# Mutating a minibinder against a DUF1836 protein

Our target was a DUF1836 domain-containing protein from Schleiferilactobacillus.

Target sequence: MFTEAFKTWVHRFHHHQLPLFASLSDIGLYMDQVISETNRYTEMITGTQVTKSMVNSYVKQDLVSRPDKKRYGRKQLAQIILVTLLKTLYSLDVVHQYLAALTAELSWQEAYDLWVHAYNAQAAATPDATIDVTIPSAQQASPAVRELIHLATKAIVAQRVSDALVQAMDAPADATAPHR

Starting binder sequence: SEFSEADDKLLKIFIKLLSKGGNSPRTAIIILAHLLENPNLSEEVRKLAEEALEEVIKKAKEENQ

In silico complex, binder last:
Amino acid sequence: MFTEAFKTWVHRFHHHQLPLFASLSDIGLYMDQVISETNRYTEMITGTQVTKSMVNSYVKQDLVSRPDKKRYGRKQLAQIILVTLLKTLYSLDVVHQYLAALTAELSWQEAYDLWVHAYNAQAAATPDATIDVTIPSAQQASPAVRELIHLATKAIVAQRVSDALVQAMDAPADATAPHR
Amino acid sequence: SEFSEADDKLLKIFIKLLSKGGNSPRTAIIILAHLLENPNLSEEVRKLAEEALEEVIKKAKEENQ
């Protein structure tokens, strides 16, 4: 029923991990580098590419902190990643309020890492994964914030797998057969 | 985890935002349905989420006619 390309994609998707905050580049990236770096993490998850226009829009709308002399640091990369993923579910106005709720209780690093830990658990084919309370920021977050994170990360994974499944049902079977 | 009064307030704000924001009906339905799976919701939050879900479904049916 499913092609080899889809089976390969499923394996890659479940092993694709978002980086924690400390792993993000902080050398000050220019826009082309930001696009390349962000897409390396987010394209597998969203099925689409982040563009310069999108990043500029996020900055104009105060979803992403302004770069310093056209250089993007670790915080801006984290913001771009989260906004890109959350906008697959929510309008940008809702993304604004979502992130405001998280950062009212946590630093940006704490909110980002908690969110990424939750996403990575969901993506690793751990259905109904709950937030791991041993993560440093998990106990600082209120139950309501943990629920917001849980709902979003669960929905993003389910949405992407569902979309990929539908796409695989339309693909020609022989186009992806292993050869040689 | 049990929700405090402050938690309930945040959840109610989010529920209203989902039903009234520029979100797709599909997204709102999925998120609200998953929220309602949480056994720890207060009666007030659960009722609000159920009402929001009904409202979003009704709007989605009207738009498809």

Every structure and every change in binding described here was predicted by computation, and none was confirmed by measurement.

## 1. Asp7Lys and Ile31Thr

The predicted outcome of Asp7Lys with Ile31Thr was a large loss of binding. In the binder's first helix, Asp7 had hydrogen-bonded to the target's Ser142 and the backbone of Ala144. In its second helix, Ile31 had rested against target Tyr90 and Leu151. The mutant could not be placed reliably, and either the reversed charge or the lost hydrophobic bulk could have been responsible. The starting design remained our baseline, the best design so far.

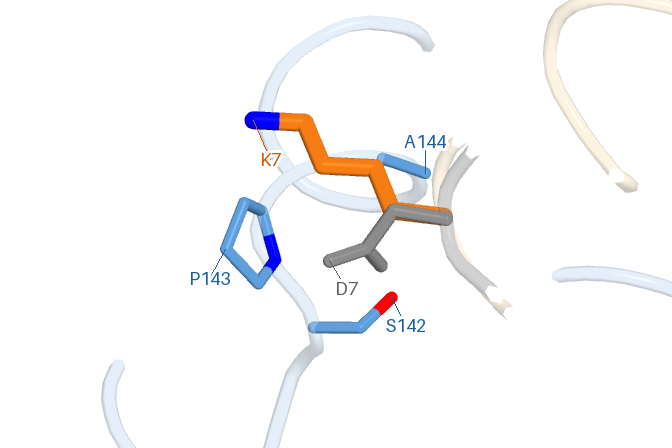
Asp7Lys, overlaid on the earlier design's pose near target Ser142, Pro143 and Ala144, with the old side chain gray, the new one orange and target residues blue. Each close-up shows one of several predicted models, with close polar atoms joined by dashes; the discussion ignores those that don't recur across predictions.

## 2. His34Phe

Following His34Phe, predicted affinity increased. Histidine, on the binder's second helix, had lain against target Lys154, and phenylalanine also reached Ala155 and Ala158. Elsewhere, binder Phe14 picked up target Tyr98. Covering the small alanines with a nonpolar ring may have helped. This mutant became the baseline.

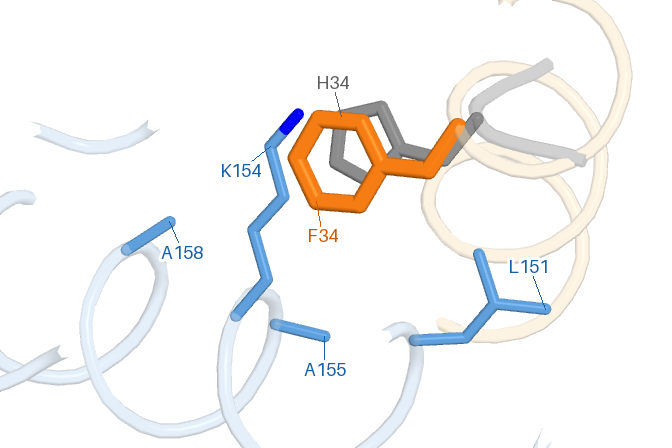
His34Phe beside target Leu151, Lys154, Ala155 and Ala158.

## 3. Phe14Met and Asn23Gln

When the binder took on Phe14Met and Asn23Gln, its modelled engagement with the target was impaired. Methionine, in the first helix, kept phenylalanine's contacts with target Tyr98 and Leu148. In the binder's loop, Asn23 had only grazed target Tyr90 and Ser91, whereas glutamine settled against Tyr90. Binder Thr27 even gained a hydrogen bond to target Gln159. These contacts did not explain the decline, and we kept the baseline.

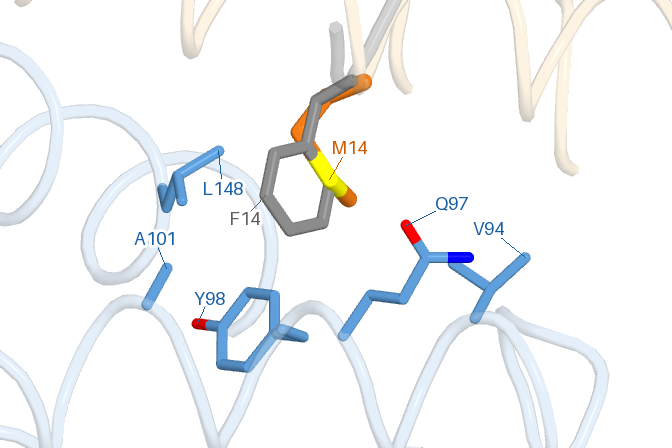
Phe14Met among target Val94, Gln97, Tyr98, Ala101 and Leu148.

## 4. Asp7Gln

Next came Asp7Gln, and predicted affinity worsened sharply, with no dependable bound arrangement. Look at where the aspartate had been: target Ser142 leads into a helix beginning with Pro143 and Ala144. The first turn of a helix exposes backbone NH groups and favors a nearby negative charge. Glutamine, longer and neutral, probably could not cap it in the same way.

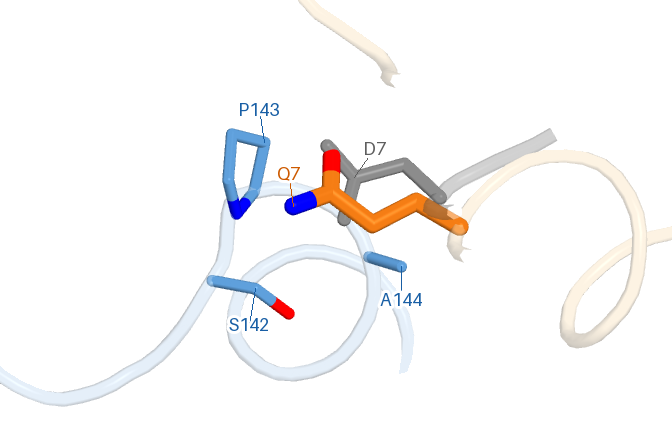
Asp7Gln near target Ser142, Pro143 and Ala144.

## 5. Asp7Ser

The computed outcome of Asp7Ser was a loss of binding, though a milder one. Serine still touched target Ala144, but both the hydrogen bonding and the contact with Pro143 disappeared. Target Glu147 also exchanged its packing against binder Phe3 for packing against Asn38. A small side chain apparently fitted here without doing the aspartate's job, so Asp7 stayed.

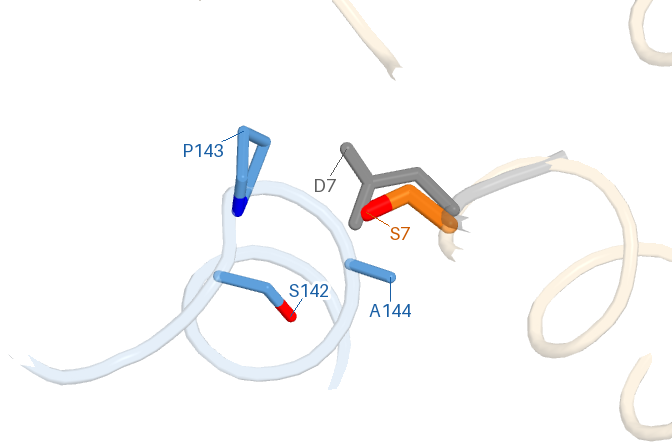
Asp7Ser near target Ser142, Pro143 and Ala144.

## 6. Phe34Gln

Following Phe34Gln, predicted affinity rose greatly. Glutamine kept the contact with target Lys154 and gave up those with Ala155 and Ala158, so covering the alanines was evidently not essential. A flexible polar side chain may suit the neighborhood of a lysine, but the contacts alone did not account for glutamine beating both rings. We carried Gln34 forward in the new baseline.

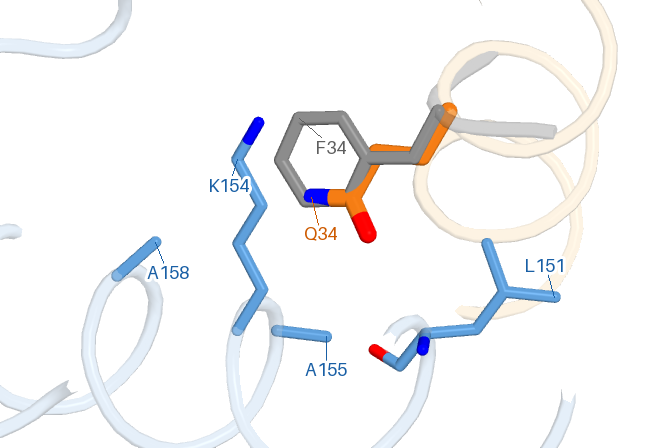
Phe34Gln beside target Leu151, Lys154, Ala155 and Ala158.

## 7. Ser1Asp and Phe14Ile

With Ser1Asp and Phe14Ile, engagement was expected to be severely impaired. The binder's first residue only brushed target Pro143 before, and Pro143 and Arg146 afterward. Phe14, however, had spanned target Tyr90, Tyr98 and Leu148, and isoleucine reached only Leu148. Binder Asp7 also lost its hydrogen bond to the Ala144 backbone. Losing the aromatic packing seemed the likelier cause, although the mutations were not separated. Neither was kept.

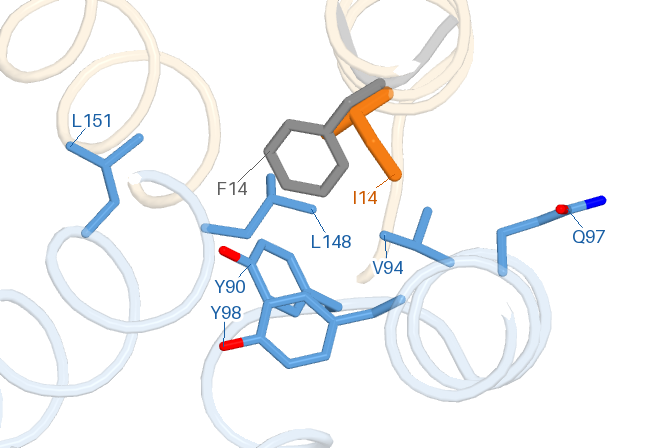
Phe14Ile among target Tyr90, Val94, Gln97, Tyr98, Leu148 and Leu151.

## 8. Phe3His and Thr27Glu

Then came Phe3His with Thr27Glu, and computed affinity fell steeply. Phe3, in the binder's opening loop, had covered target Pro143, Ala144 and Glu147. Thr27, in the second helix, had sat against target Leu89. No convincing complex emerged for the mutant. A more polar ring over the proline or a long acid beside the leucine could each have been costly, and the baseline stood.

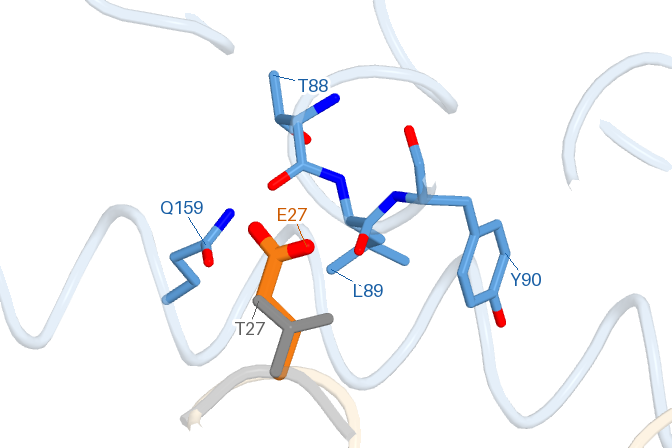
Thr27Glu, overlaid on the earlier design's pose near target Thr88, Leu89, Tyr90 and Gln159.

## 9. Asp7Glu and Phe14Ala

The predicted outcome of Asp7Glu with Phe14Ala was a large loss of binding, and the binder's position became uncertain. Glutamate kept the charge but lengthened the side chain that had bonded to target Ser142 and Ala144. Alanine removed the ring that had met target Tyr90, Tyr98 and Leu148. We dropped the pair without learning whether glutamate alone would have been tolerated.

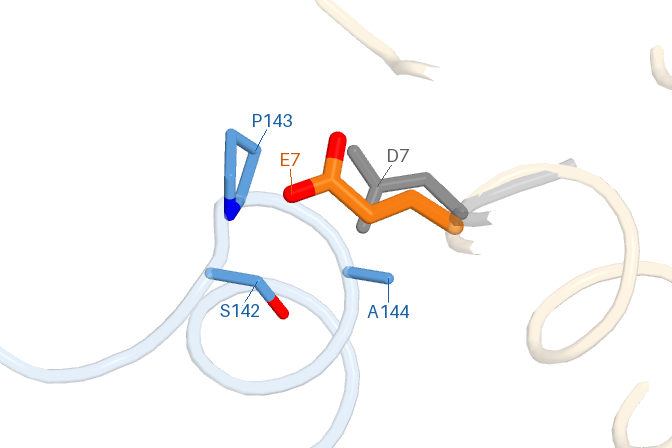
Asp7Glu near target Ser142, Pro143 and Ala144.

## 10. Asp7Gln

Following Asp7Gln, now on the baseline carrying Gln34, modelled affinity decreased greatly. Again, no reliable complex formed without the aspartate at target Ser142 and Ala144. The improvement at binder position 34 apparently could not make up for disturbing this end of the interface.

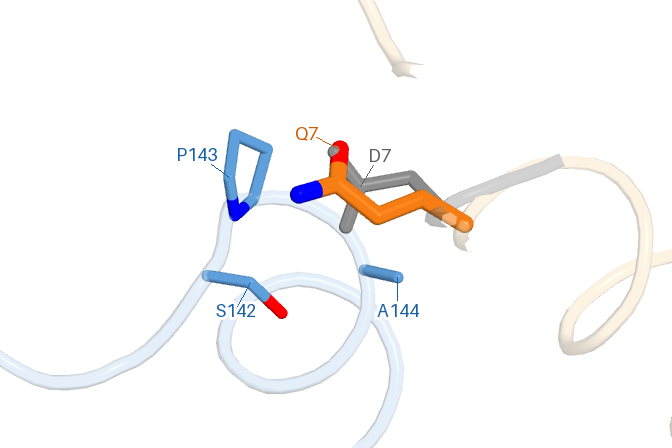
Asp7Gln beside target Ser142, Pro143 and Ala144.

## 11. Asp7Asn and Phe14Tyr

When the binder took on Asp7Asn and Phe14Tyr, its predicted engagement was badly impaired, with no trustworthy placement on the target. Both changes look conservative. But asparagine removed the charge facing the target's helix start at Ala144, and tyrosine added a hydroxyl to a ring that had nestled among target Tyr90, Tyr98 and Leu148. Either might have mattered, and both were discarded.

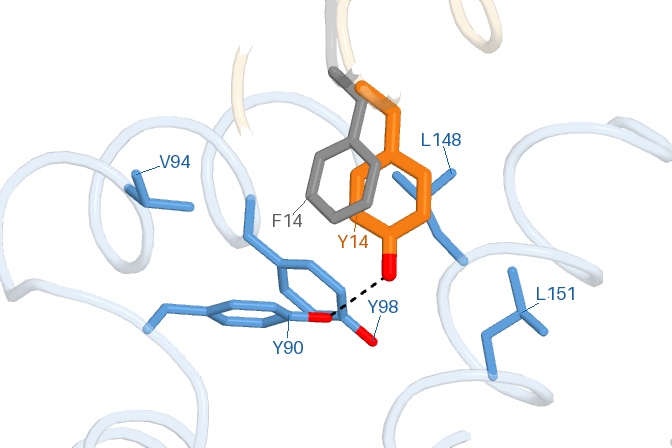
Phe14Tyr among target Tyr90, Val94, Tyr98, Leu148 and Leu151.

## 12. Ile31Val

Next was Ile31Val, and predicted affinity was essentially maintained. Valine, shorter by one carbon, still met target Leu151 but no longer reached Tyr90. That suggested the tyrosine contact was dispensable here while a branched hydrophobic side chain remained against the leucine. With no clear gain, we kept Ile31.

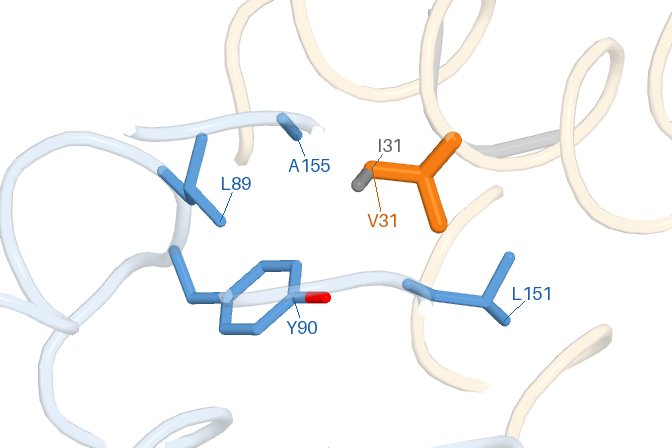
Ile31Val among target Leu89, Tyr90, Leu151 and Ala155.

## 13. Leu10Lys

The computed outcome of Leu10Lys was a large loss of binding. Leucine, in the binder's first helix, had fitted against target Ala101, Ala144 and Leu148. Lysine retained only Ala144 of these and formed a salt bridge with target Glu105. Binder Phe14 lost target Tyr98, while Thr27 gained a hydrogen bond to the backbone of target Leu89. The new polar contacts probably could not repay the lost hydrophobic packing, and Leu10 stayed.

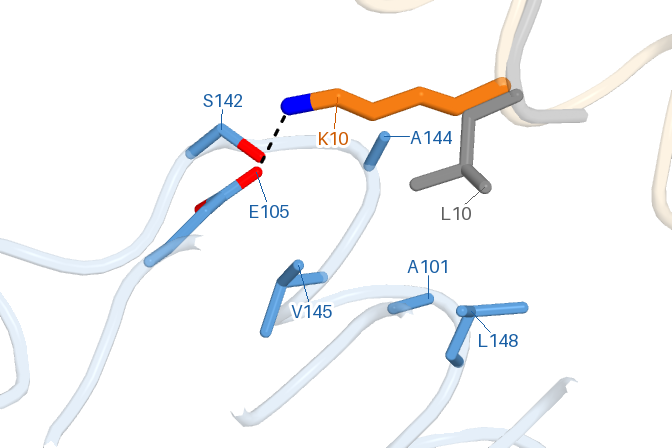
Leu10Lys near target Ala101, Glu105, Ser142, Ala144, Val145 and Leu148.

## 14. Asp7Gln and Lys59Arg

Following Asp7Gln with Lys59Arg, predicted affinity dropped sharply, and the binder had no well-defined position. Lys59, in its third helix, had made no lasting contact with the target. Asp7Gln alone had already given this result, so losing the aspartate at target Ser142 and Ala144 was a sufficient explanation. Arginine offered no rescue, and the baseline was unchanged.

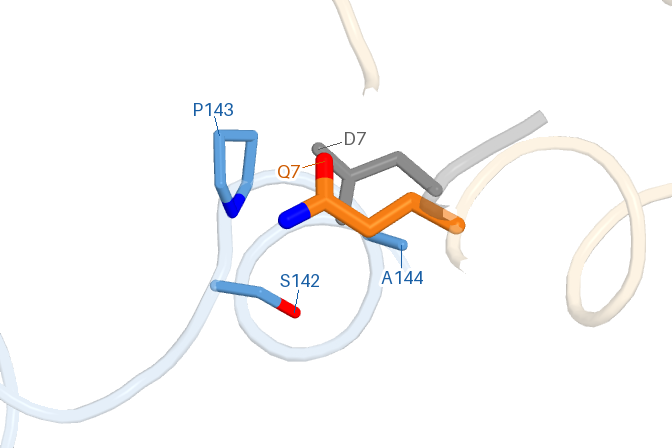
Asp7Gln next to target Ser142, Pro143 and Ala144.

## 15. Leu18Phe and Thr27Ser

With Leu18Phe and Thr27Ser, modelled engagement was enhanced. Phenylalanine, in the binder's first helix, met target Tyr90 as leucine had, now ring against ring. Serine kept threonine's contact with target Leu89 and added hydrogen bonds to Gln159 and the backbone of Thr88. Perhaps shedding a methyl group let its hydroxyl approach more closely.

The neighbors adjusted too. Binder Phe14 left target Tyr90 and gained Gln97 and Ala101, Arg26 came against target Gln159, and Asp7 lost its hydrogen bond to Ser142. We could not credit either mutation alone, and both entered the baseline.

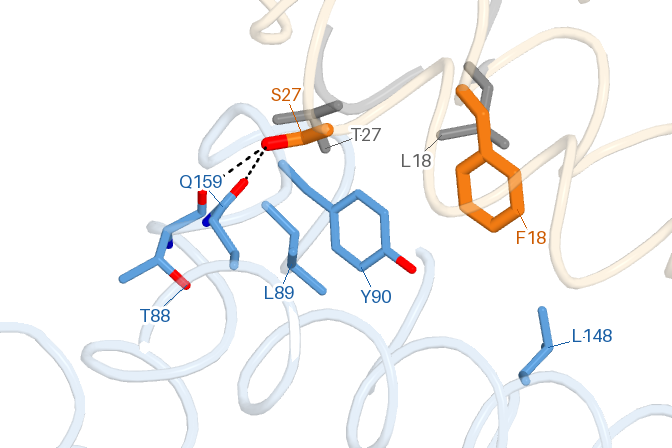
Thr27Ser and Leu18Phe with target Thr88, Leu89, Tyr90, Leu148 and Gln159.

## 16. Gln34Phe

Then came Gln34Phe, and predicted affinity worsened. Glutamine had by now been touching target Lys154 and Ala155, and the ring extended this to Ala158. Meanwhile, binder Leu10 lost target Leu148, hinting that bulk here might disturb packing farther away. Once more, the wider contact at position 34 did not pay, and Gln34 stayed.

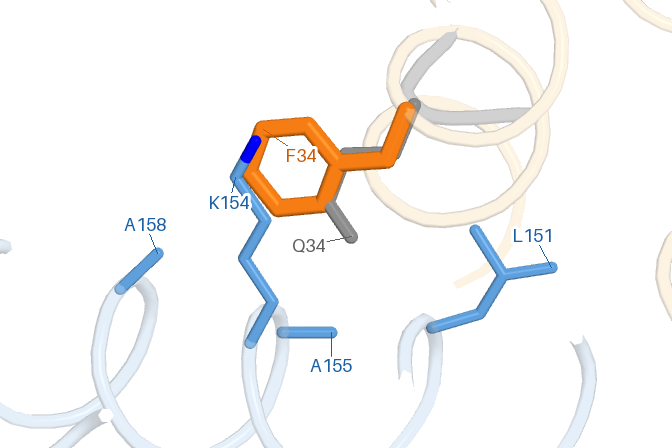
Gln34Phe beside target Leu151, Lys154, Ala155 and Ala158.

## 17. Asn23Lys and Gln34Phe

The predicted outcome of Asn23Lys with Gln34Phe was a large loss of binding. Asn23 had hydrogen-bonded to the backbone of target Ser91. Lysine instead lay along target Thr88 and Leu89, with a backbone-to-backbone hydrogen bond to Leu89, while binder Gly21 took up hydrogen bonding to Ser91. Phe34 again reached target Ala158, and Leu10 again lost Leu148. Since Gln34Phe alone had cost less, the lysine probably added to the damage despite the loop's new bonds. Neither mutation was kept.

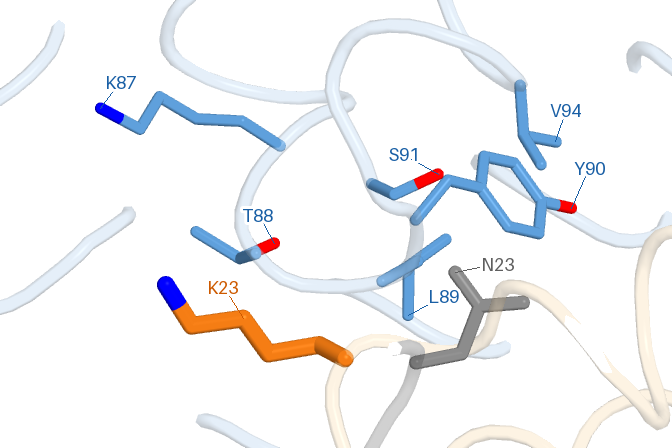
Asn23Lys near target Lys87, Thr88, Leu89, Tyr90, Ser91 and Val94.

## What this target wants

The best design was mutant 15, which differed from the start by Leu18Phe, Thr27Ser and His34Gln. It was predicted to bind far better than the starting design, with a confidently modelled interface.

Final binder sequence: SEFSEADDKLLKIFIKLFSKGGNSPRSAIIILAQLLENPNLSEEVRKLAEEALEEVIKKAKEENQ

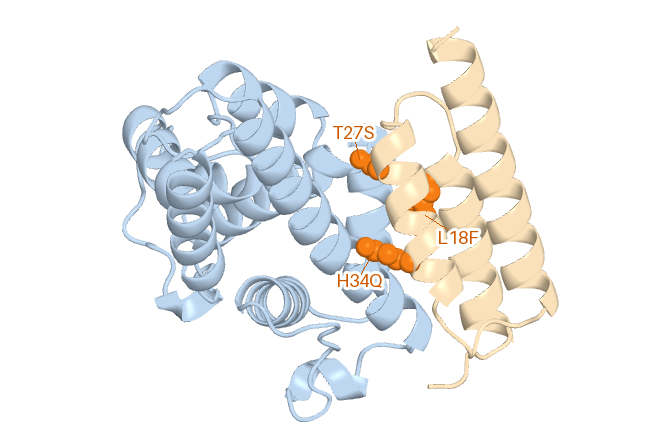
The final complex, with the target pale blue, the binder pale orange and the side chains that differ from the start as orange spheres.

The predictions favored aspartate at binder position 7, hydrogen-bonded to the backbone of target Ala144 at the start of a helix. They also favored a hydrophobic center: Leu10 against target Ala101, Ala144 and Leu148, Phe14 against Tyr98 and Leu148, and isoleucine or valine at position 31 against Leu151. Phe3 covered target Pro143, though its support, like that for Phe14, came only from paired mutations.

Around that center, the predictions favored Phe18 on target Tyr90 together with a small hydrogen-bonding Ser27 near Thr88 and Gln159. They preferred Asn23 beside target Ser91, and glutamine over either ring tried at position 34, beside Lys154. Binder Arg26 and Glu37 made salt bridges with target Asp163 and Lys154, but were never varied.

Above all, the predictions argued against replacing Asp7, putting lysine in place of Leu10, or adding an aromatic ring at position 34 simply to touch more of the target.